The target was the PTS system transporter subunit IIB from Actinomycetes.

Target sequence: MASKAEKIVAGLGGLDNIEEIEGCITRLRTEVNDPELVDEAALKAAGAHGVVKMGTAIQVVIGTDADPIAAEIEDMM

Starting nanobody, numbered sequentially along the chain: EVQLVESGGGLVQPGGSLRLSCAASGFSSDRYNMAWFRQAPGKEREGVSGINIRNGNTYYADSVKGRFTISSDNAKNTVYLQMNSLRPEDTAVYYCARTEKVRRRSLDTSYFAYWGKGTLVTVSS

Computed backbone of the complex, before any changes:
């Protein structure tokens, strides 16, 4: 069974699409290579409350587990 | 102040081996990547190998896979490049580099914020 972090990585277009990531309170602040690979529906299914896209900058509103999820994703990188 | 100091370069015959070291100082975190790059005369700087310091994941340029090994000794803040089966085309100045934070596995120079001065490796008869 895929973890919440793994589902979020998939929704962001896979590890190769994630340039950088950090947690910020309730948000994952990410930079992606190709924003067209970002699947908002998959991110919401993974538990995101919202997704904000500003070019290649993608913010995923995930809740108070943002910091541990960002750390898990960094550990995959 | 972040400093990266390479050592271990020298002259070696084709088929030989060298081990490069990169001593890092001025860091307080283990959340970053380190990499080796090289630049031969008249050529662009190219990526050789990288490592995520925290998790130990390694990656390599196709031209060096199976011959070069990157490793780290985090207790000594040192990264190594073991170079085996050296060829004349491996002749270059080798640079150690570090990202500001964890980045995707990439040997794009733009990801790397800190650079050493380089160490010369010459592979020749």
């Amino acid at each position: 069974m895929a973890s919440k972090a793994e589902k979020i990585v998939a929704g962001l277009g896979g590890l190769d699409n994630i340039e950088e990531i950090e947690g910020c309170i309730t948000r994952l602040r990410t930079e992606v290579n190709d924003p067209e690979l970002v699947d908002e529906a998959a991110l919401k299914a993974a538990g995101a409350h919202g997704v904000v896209k500003m070019g290649t900058a993608i913010q995923v509103v995930i809740g108070t587990d943002a910091d541990p999820i960002a750390a898990e994703i960094e550990d995959m990188m | 102040e972040v400093q990266l100091v390479e050592s271990g370069g020298g002259l070696v015959q084709p088929g030989g081996s060298l081990r490069l070291s990169c001593a890092a100082s001025g860091f307080s975190s283990d959340r970053y990547n380190m990499a080796w790059f090289r630049q031969a005369p008249g050529k662009e700087r190219e990526g050789v190998s990288g490592i995520n310091i925290r998790n130990g994941n390694t990656y390599y340029a196709d031209s060096v896979k199976g011959r070069f090994t990157i490793s780290s000794d985090n207790a000594k803040n040192t990264v190594y490049l073991q170079m085996n089966s050296l060829r004349p085309e491996d002749t270059a100045v080798y640079y150690c580099a570090r990202t500001e934070k964890v980045r995707r596995r990439s040997l794009d120079t733009s990801y790397f914020a800190y650079w050493g001065k380089g160490t010369l490796v010459t592979v020749s008869s």

All structures and changes in binding described here were computed, not measured.

The first trial combined R31H in CDR1 with K101R and R104K in CDR3. The binder's Arg31 formed a salt bridge with target Glu74, Lys101 paired with Glu20 and Glu22, and Arg104 lay against Ile18 and Glu19. Together the changes were predicted to weaken binding, and the starting design remained the parent. The variant could not be placed reliably. Histidine, usually uncharged, may have been a poor substitute beside Glu74, but no change was isolated.

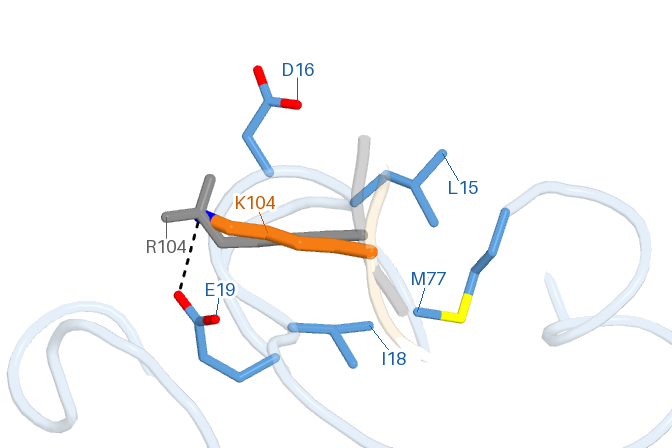
R104K is shown with target Asp16, Ile18 and Glu19, the old side chain in gray, the new one in orange and target residues in blue. Each close-up shows one of several predicted models, with close polar atoms joined by dashes; the text goes by what most predictions agree on, which may be fewer bonds.

K101F replaced the lysine that formed salt bridges with target Glu20 and Glu22. Modelled binding rose sharply, and the variant became the parent. The phenylalanine rested against both glutamates, while binder Arg31 gained a salt bridge to target Asp67 and Arg103 lost its bonds to target Glu19. Glutamate has a nonpolar stem, and covering this strand surface with a ring may have been worth more than exposed charge pairs.

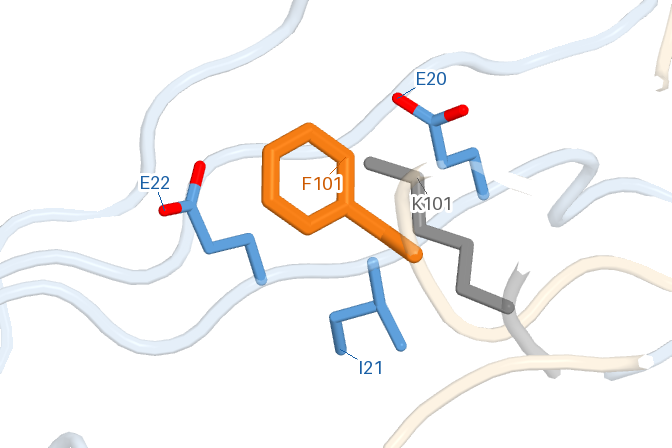
K101F is shown with target Glu20, Ile21 and Glu22.

The next trial paired R31A with Y111E in CDR3. Arg31 engaged Asp67, Ala71 and Glu74 on a target helix, and Tyr111 was hydrogen-bonded to target Glu19. The pair was computed to reduce affinity greatly and was discarded. No dependable complex emerged. Removing a positive charge and adding a negative one probably both suited this acidic surface poorly.

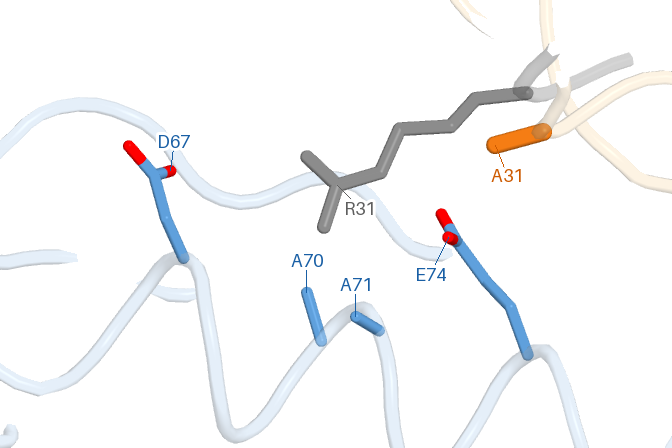
R31A is shown with target Asp67, Ala70, Ala71 and Glu74.

R54K altered a CDR2 arginine that lay against target Ala71 and formed salt bridges with Glu74 and Asp75. It was predicted to weaken binding severely, and the parent was kept. The binding position became uncertain although the charge was preserved, so the contacts offered no explanation.

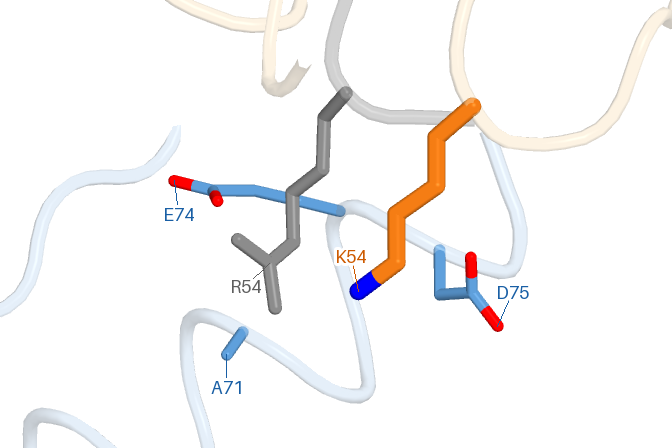
R54K is shown with target Ala71, Glu74 and Asp75.

R103I and Y111R were made together in CDR3, where Arg103 paired with target Glu20 and Tyr111 bonded to Glu19. Predicted binding moved upward, and both changes were carried forward. Ile103 kept contact with Glu20, while Arg111 took over the salt bridge to it and leaned on Glu19. Binder Arg104 shifted its salt bridge from target Glu19 to Asp16. The pair may have divided nonpolar contact and charge pairing more favorably, though neither change could be credited alone.

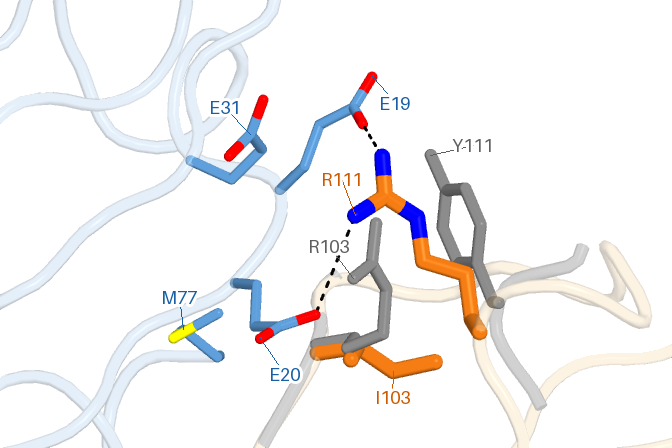
R103I and Y111R are shown with target Glu19, Glu20 and Glu31.

F101G removed the ring lying over target Glu20 and Glu22. The computed result was a large loss of affinity, so Phe101 stayed. Glycine only grazed target Glu20 and Ile21, and the binder's Glu100 came close to the like-charged target Glu22. Lost surface coverage, charge repulsion and a more flexible loop could each have contributed.

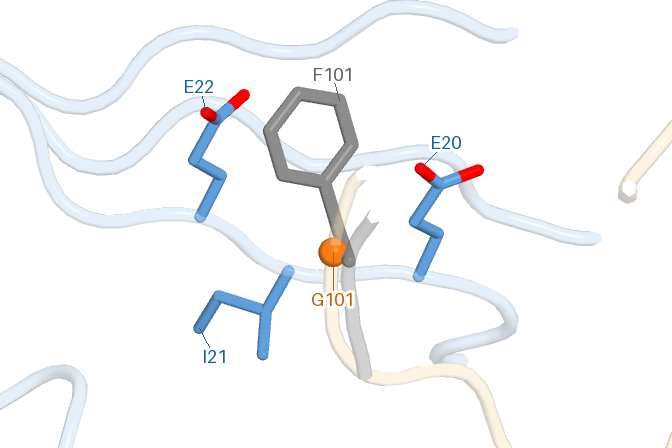
F101G is shown with target Glu20, Ile21 and Glu22.

R54S was then combined with V102I. Arg54 lay along the target helix and paired with Asp75, while Val102 in CDR3 made a backbone hydrogen bond with target Ile21 and nestled against Glu74 and Met77. The combination was predicted to weaken binding markedly and was dropped. Isoleucine kept the valine's contacts, but serine hardly reached Glu74 or Asp75. This pointed to the short, neutral residue at 54, without excluding a cost from the extra bulk at 102.

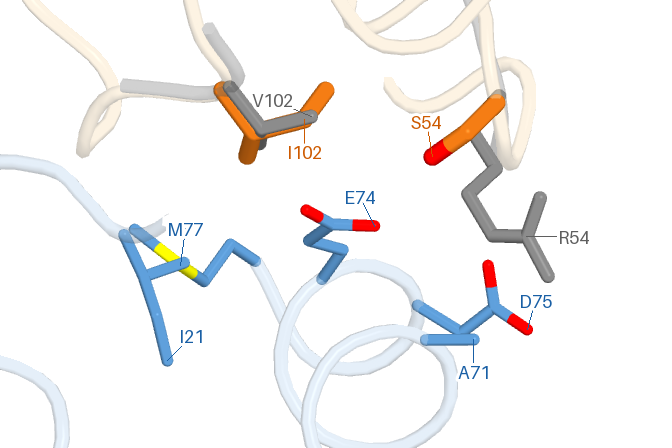
V102I and R54S are shown with target Ile21, Ala71, Glu74, Asp75 and Met77.

Another trial combined R54Y, N57G and V102F. Arg54 paired with target Asp75, Val102 sat against Glu74 and Met77, and Asn57 in CDR2 only brushed Met76 and Met77. Modelled binding fell far below that of the parent, which was retained. The variant found no convincing position. Tyrosine could not supply a salt bridge, and phenylalanine may have crowded the valine's site.

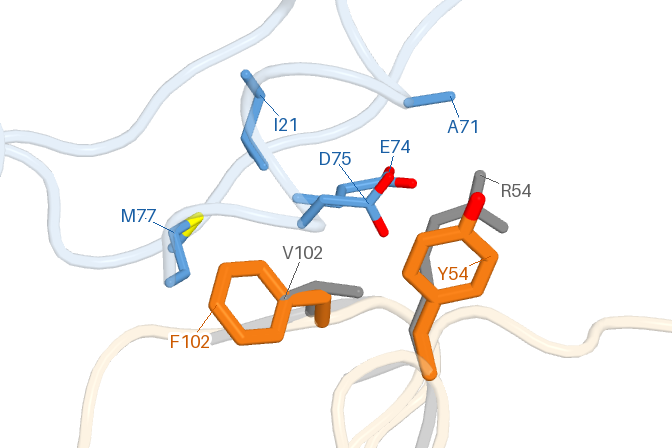
V102F and R54Y, laid onto the parent's pose, are shown with target Ile21, Ala71, Glu74, Asp75 and Met77.

R104K was made alone, replacing an arginine that paired with target Asp16 and bonded backbone to backbone with Glu19. The change was computed to be roughly neutral for affinity and was not adopted. Lysine kept the backbone bond, formed a salt bridge with Glu19 and reached the backbone of Asp16, while binder Arg111 lost its pairing with target Glu20. Either long, positive side chain apparently suited this acidic patch.

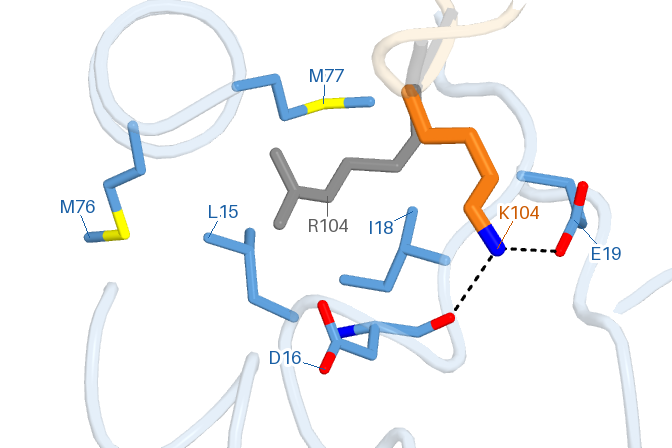
R104K is shown with target Asp16, Ile18 and Glu19.

R54K, N57H and R104K were next applied together. In the parent, Arg54 paired with target Asp75, Asn57 skimmed Met76 and Met77, and Arg104 paired with Asp16. The set was predicted to strengthen binding and became the parent. Lys54 kept the Asp75 salt bridge and bonded to the backbone of Ala71, His57 bonded to the backbone of Met77, and Lys104 behaved as in the preceding trial. Binder Asn55 also gained a bond to the target's Glu74 backbone. Better hydrogen bonding by CDR2 was a plausible cause, but no single change could be credited. Since R54K alone had fared badly in an earlier parent, its effect seemed to depend on its surroundings.

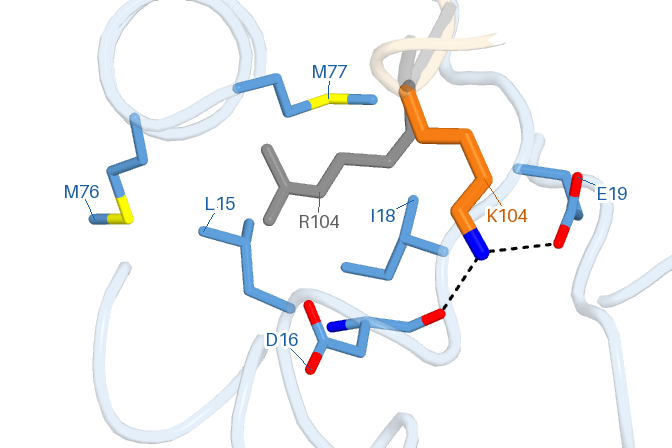
R104K is shown with target Leu15, Asp16, Ile18 and Glu19.

The following trial introduced N52R, K54R and F101R. Asn52 in CDR2 bonded to the backbone of target Glu74, Lys54 engaged Ala71, Glu74 and Asp75, and Phe101 covered Glu20 and Glu22. Predicted binding dropped steeply, and the parent was unchanged. Arg52 kept the backbone bond and Arg101 formed salt bridges with both glutamates, but Arg54 scarcely met Asp75 and binder Asn55 lost some of its hold on the helix. The bulkier arginines may have disturbed CDR2, and charge at 101 again seemed a poor substitute for the ring.

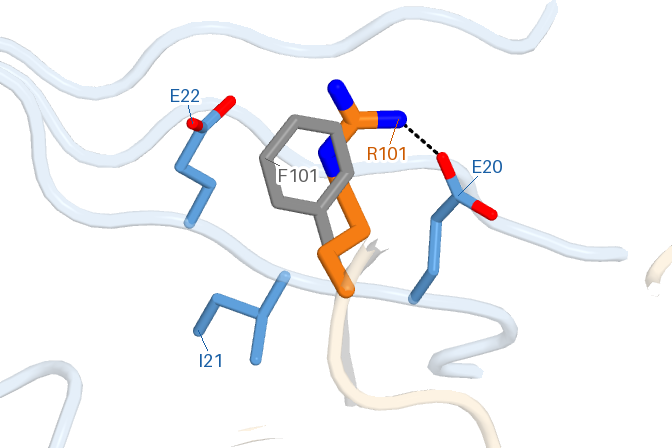
F101R is shown with target Glu20, Ile21 and Glu22.

N55H and H57Y changed the CDR2 residues bonded to the end of the target chain, Asn55 to the backbone of Glu74 and Asp75, and His57 to that of Met77. The pair was computed to reduce affinity strongly and was set aside. No trustworthy arrangement was obtained. The larger rings may have been unable to reproduce those closely spaced hydrogen bonds.

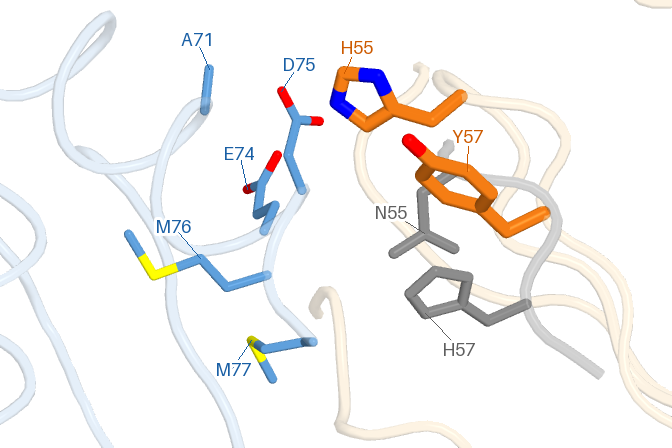
N55H and H57Y are shown with target Glu74, Asp75, Met76 and Met77.

N55D replaced the amide that bonded to the backbone of target Glu74 and Asp75. It was predicted to weaken binding greatly, so Asn55 was kept. The complex was no longer well defined. Aspartate matches asparagine in size, but its carboxylate cannot donate hydrogen bonds to backbone carbonyls and was probably repelled by the nearby acids.

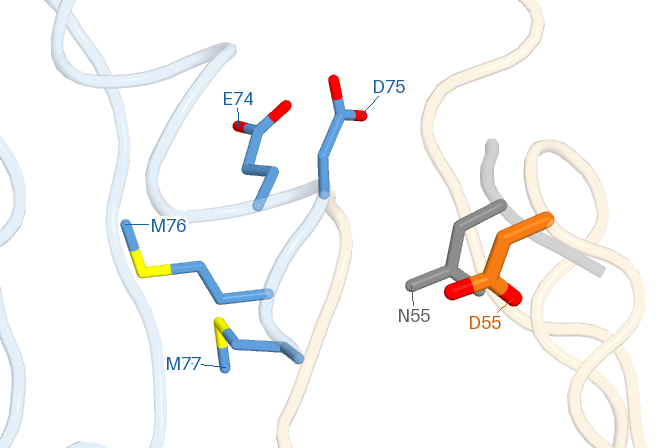
N55D is shown with target Glu74, Asp75, Met76 and Met77.

F101M was paired with K104V. Phe101 lay over target Glu20 and Glu22, and Lys104 engaged Asp16 and Glu19. Modelled binding declined sharply, and neither change was kept. The variant's placement was unreliable. Methionine lacks the ring's flat face and valine lacks lysine's reach and charge, so either could have been responsible.

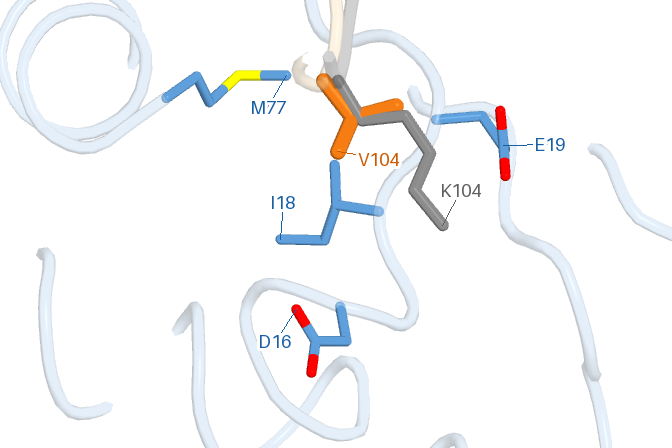
K104V is shown with target Asp16, Ile18, Glu19 and Met77.

V102A trimmed the valine that bonded to the backbone of target Ile21 and sat against Glu74 and Met77. The computed loss of affinity was large, and Val102 remained. No stable placement was predicted. Alanine can make the same backbone bond, which suggested that the valine's branched side chain was needed to fill the space between the target's strand and helix.

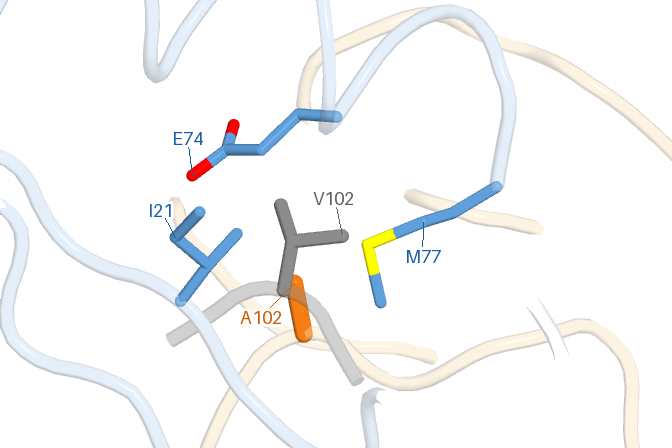
V102A is shown with target Ile21, Glu74 and Met77.

K104W and R105W replaced neighboring CDR3 residues, of which Lys104 engaged target Asp16 and Glu19 and Arg105 bonded to the backbone of Met77. They were predicted to weaken binding heavily and were not retained. The mode of binding was left unresolved. The tryptophans removed positive charge facing an acidic surface and may also have been too bulky.

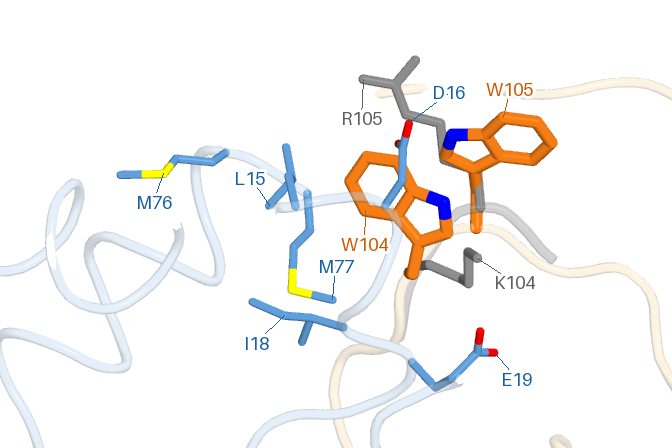
K104W and R105W, laid onto the parent's pose, are shown with target Asp16, Ile18, Glu19 and Met77.

N55R, I103F and K104N were tried together. Asn55 bonded to the backbone of target Glu74 and Asp75, Ile103 rested on Glu20, and Lys104 paired with Glu19. Predicted binding moved far downward, and the parent stood. Arg55 kept the bond to Asp75 but not to Glu74, and Phe103 still touched Glu20. Asn104 bonded to the backbone of Leu15 and Ile18 but made no salt bridge. Binder Arg31 and Asn52 also lost contacts with the target helix. These scattered losses probably outweighed the new bonds.

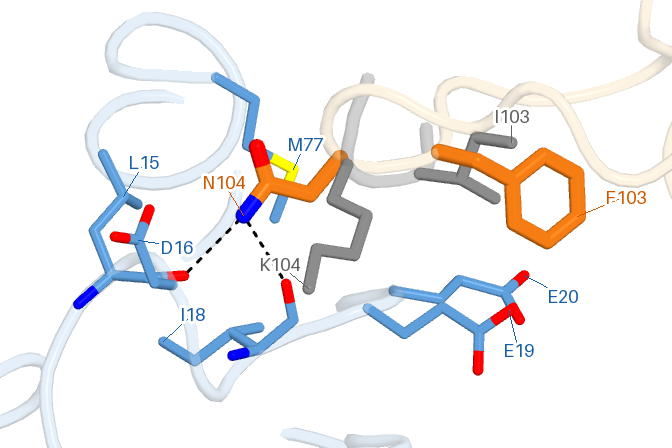
K104N and I103F are shown with target Leu15, Asp16, Ile18, Glu19 and Glu20.

The best design overall came from the tenth trial and carried R54K, N57H, K101F, R103I, R104K and Y111R. It had a confidently modelled interface and was predicted to bind far better than the starting nanobody.

Final sequence: EVQLVESGGGLVQPGGSLRLSCAASGFSSDRYNMAWFRQAPGKEREGVSGINIKNGHTYYADSVKGRFTISSDNAKNTVYLQMNSLRPEDTAVYYCARTEFVIKRSLDTSRFAYWGKGTLVTVSS

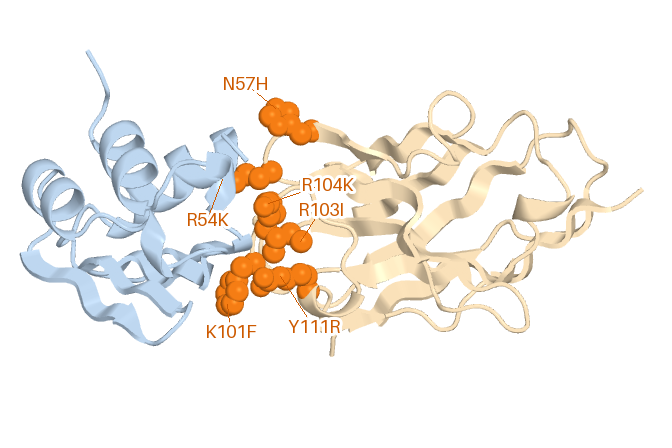
The final complex is shown with the target in pale blue, the binder in pale orange and the side chains that differ from the start as orange spheres.

The predictions favored a binder with a nonpolar CDR3 core flanked by positive charges. The best-supported core residues were Phe101, over target Glu20 and Glu22, and Val102, against target Glu74 and Met77; Ile103 extended the contact with Glu20. Around them, the favored residues were arginine at 31 for target Asp67 and Glu74, arginine at 111 for Glu19 or Glu20, and lysine or arginine at 104 for Asp16 or Glu19. Position 54 suited a long, positive side chain facing target Asp75, with the choice of lysine or arginine depending on context. Binder Asn52, Asn55, His57 and Arg105 supplied hydrogen bonds to the target's C-terminal backbone, and the neutral amide at 55 appeared especially hard to replace.

The predictions disfavored shrinking 101 or 102 and placing an acid at 55. Variants that removed the charge at 31, 54 or 104, or added an acid at 111, also fared poorly, though always alongside other changes. Acidic as the target was, positive charge was not favored everywhere: at 101, an aromatic ring was predicted to serve much better than lysine and its salt bridges.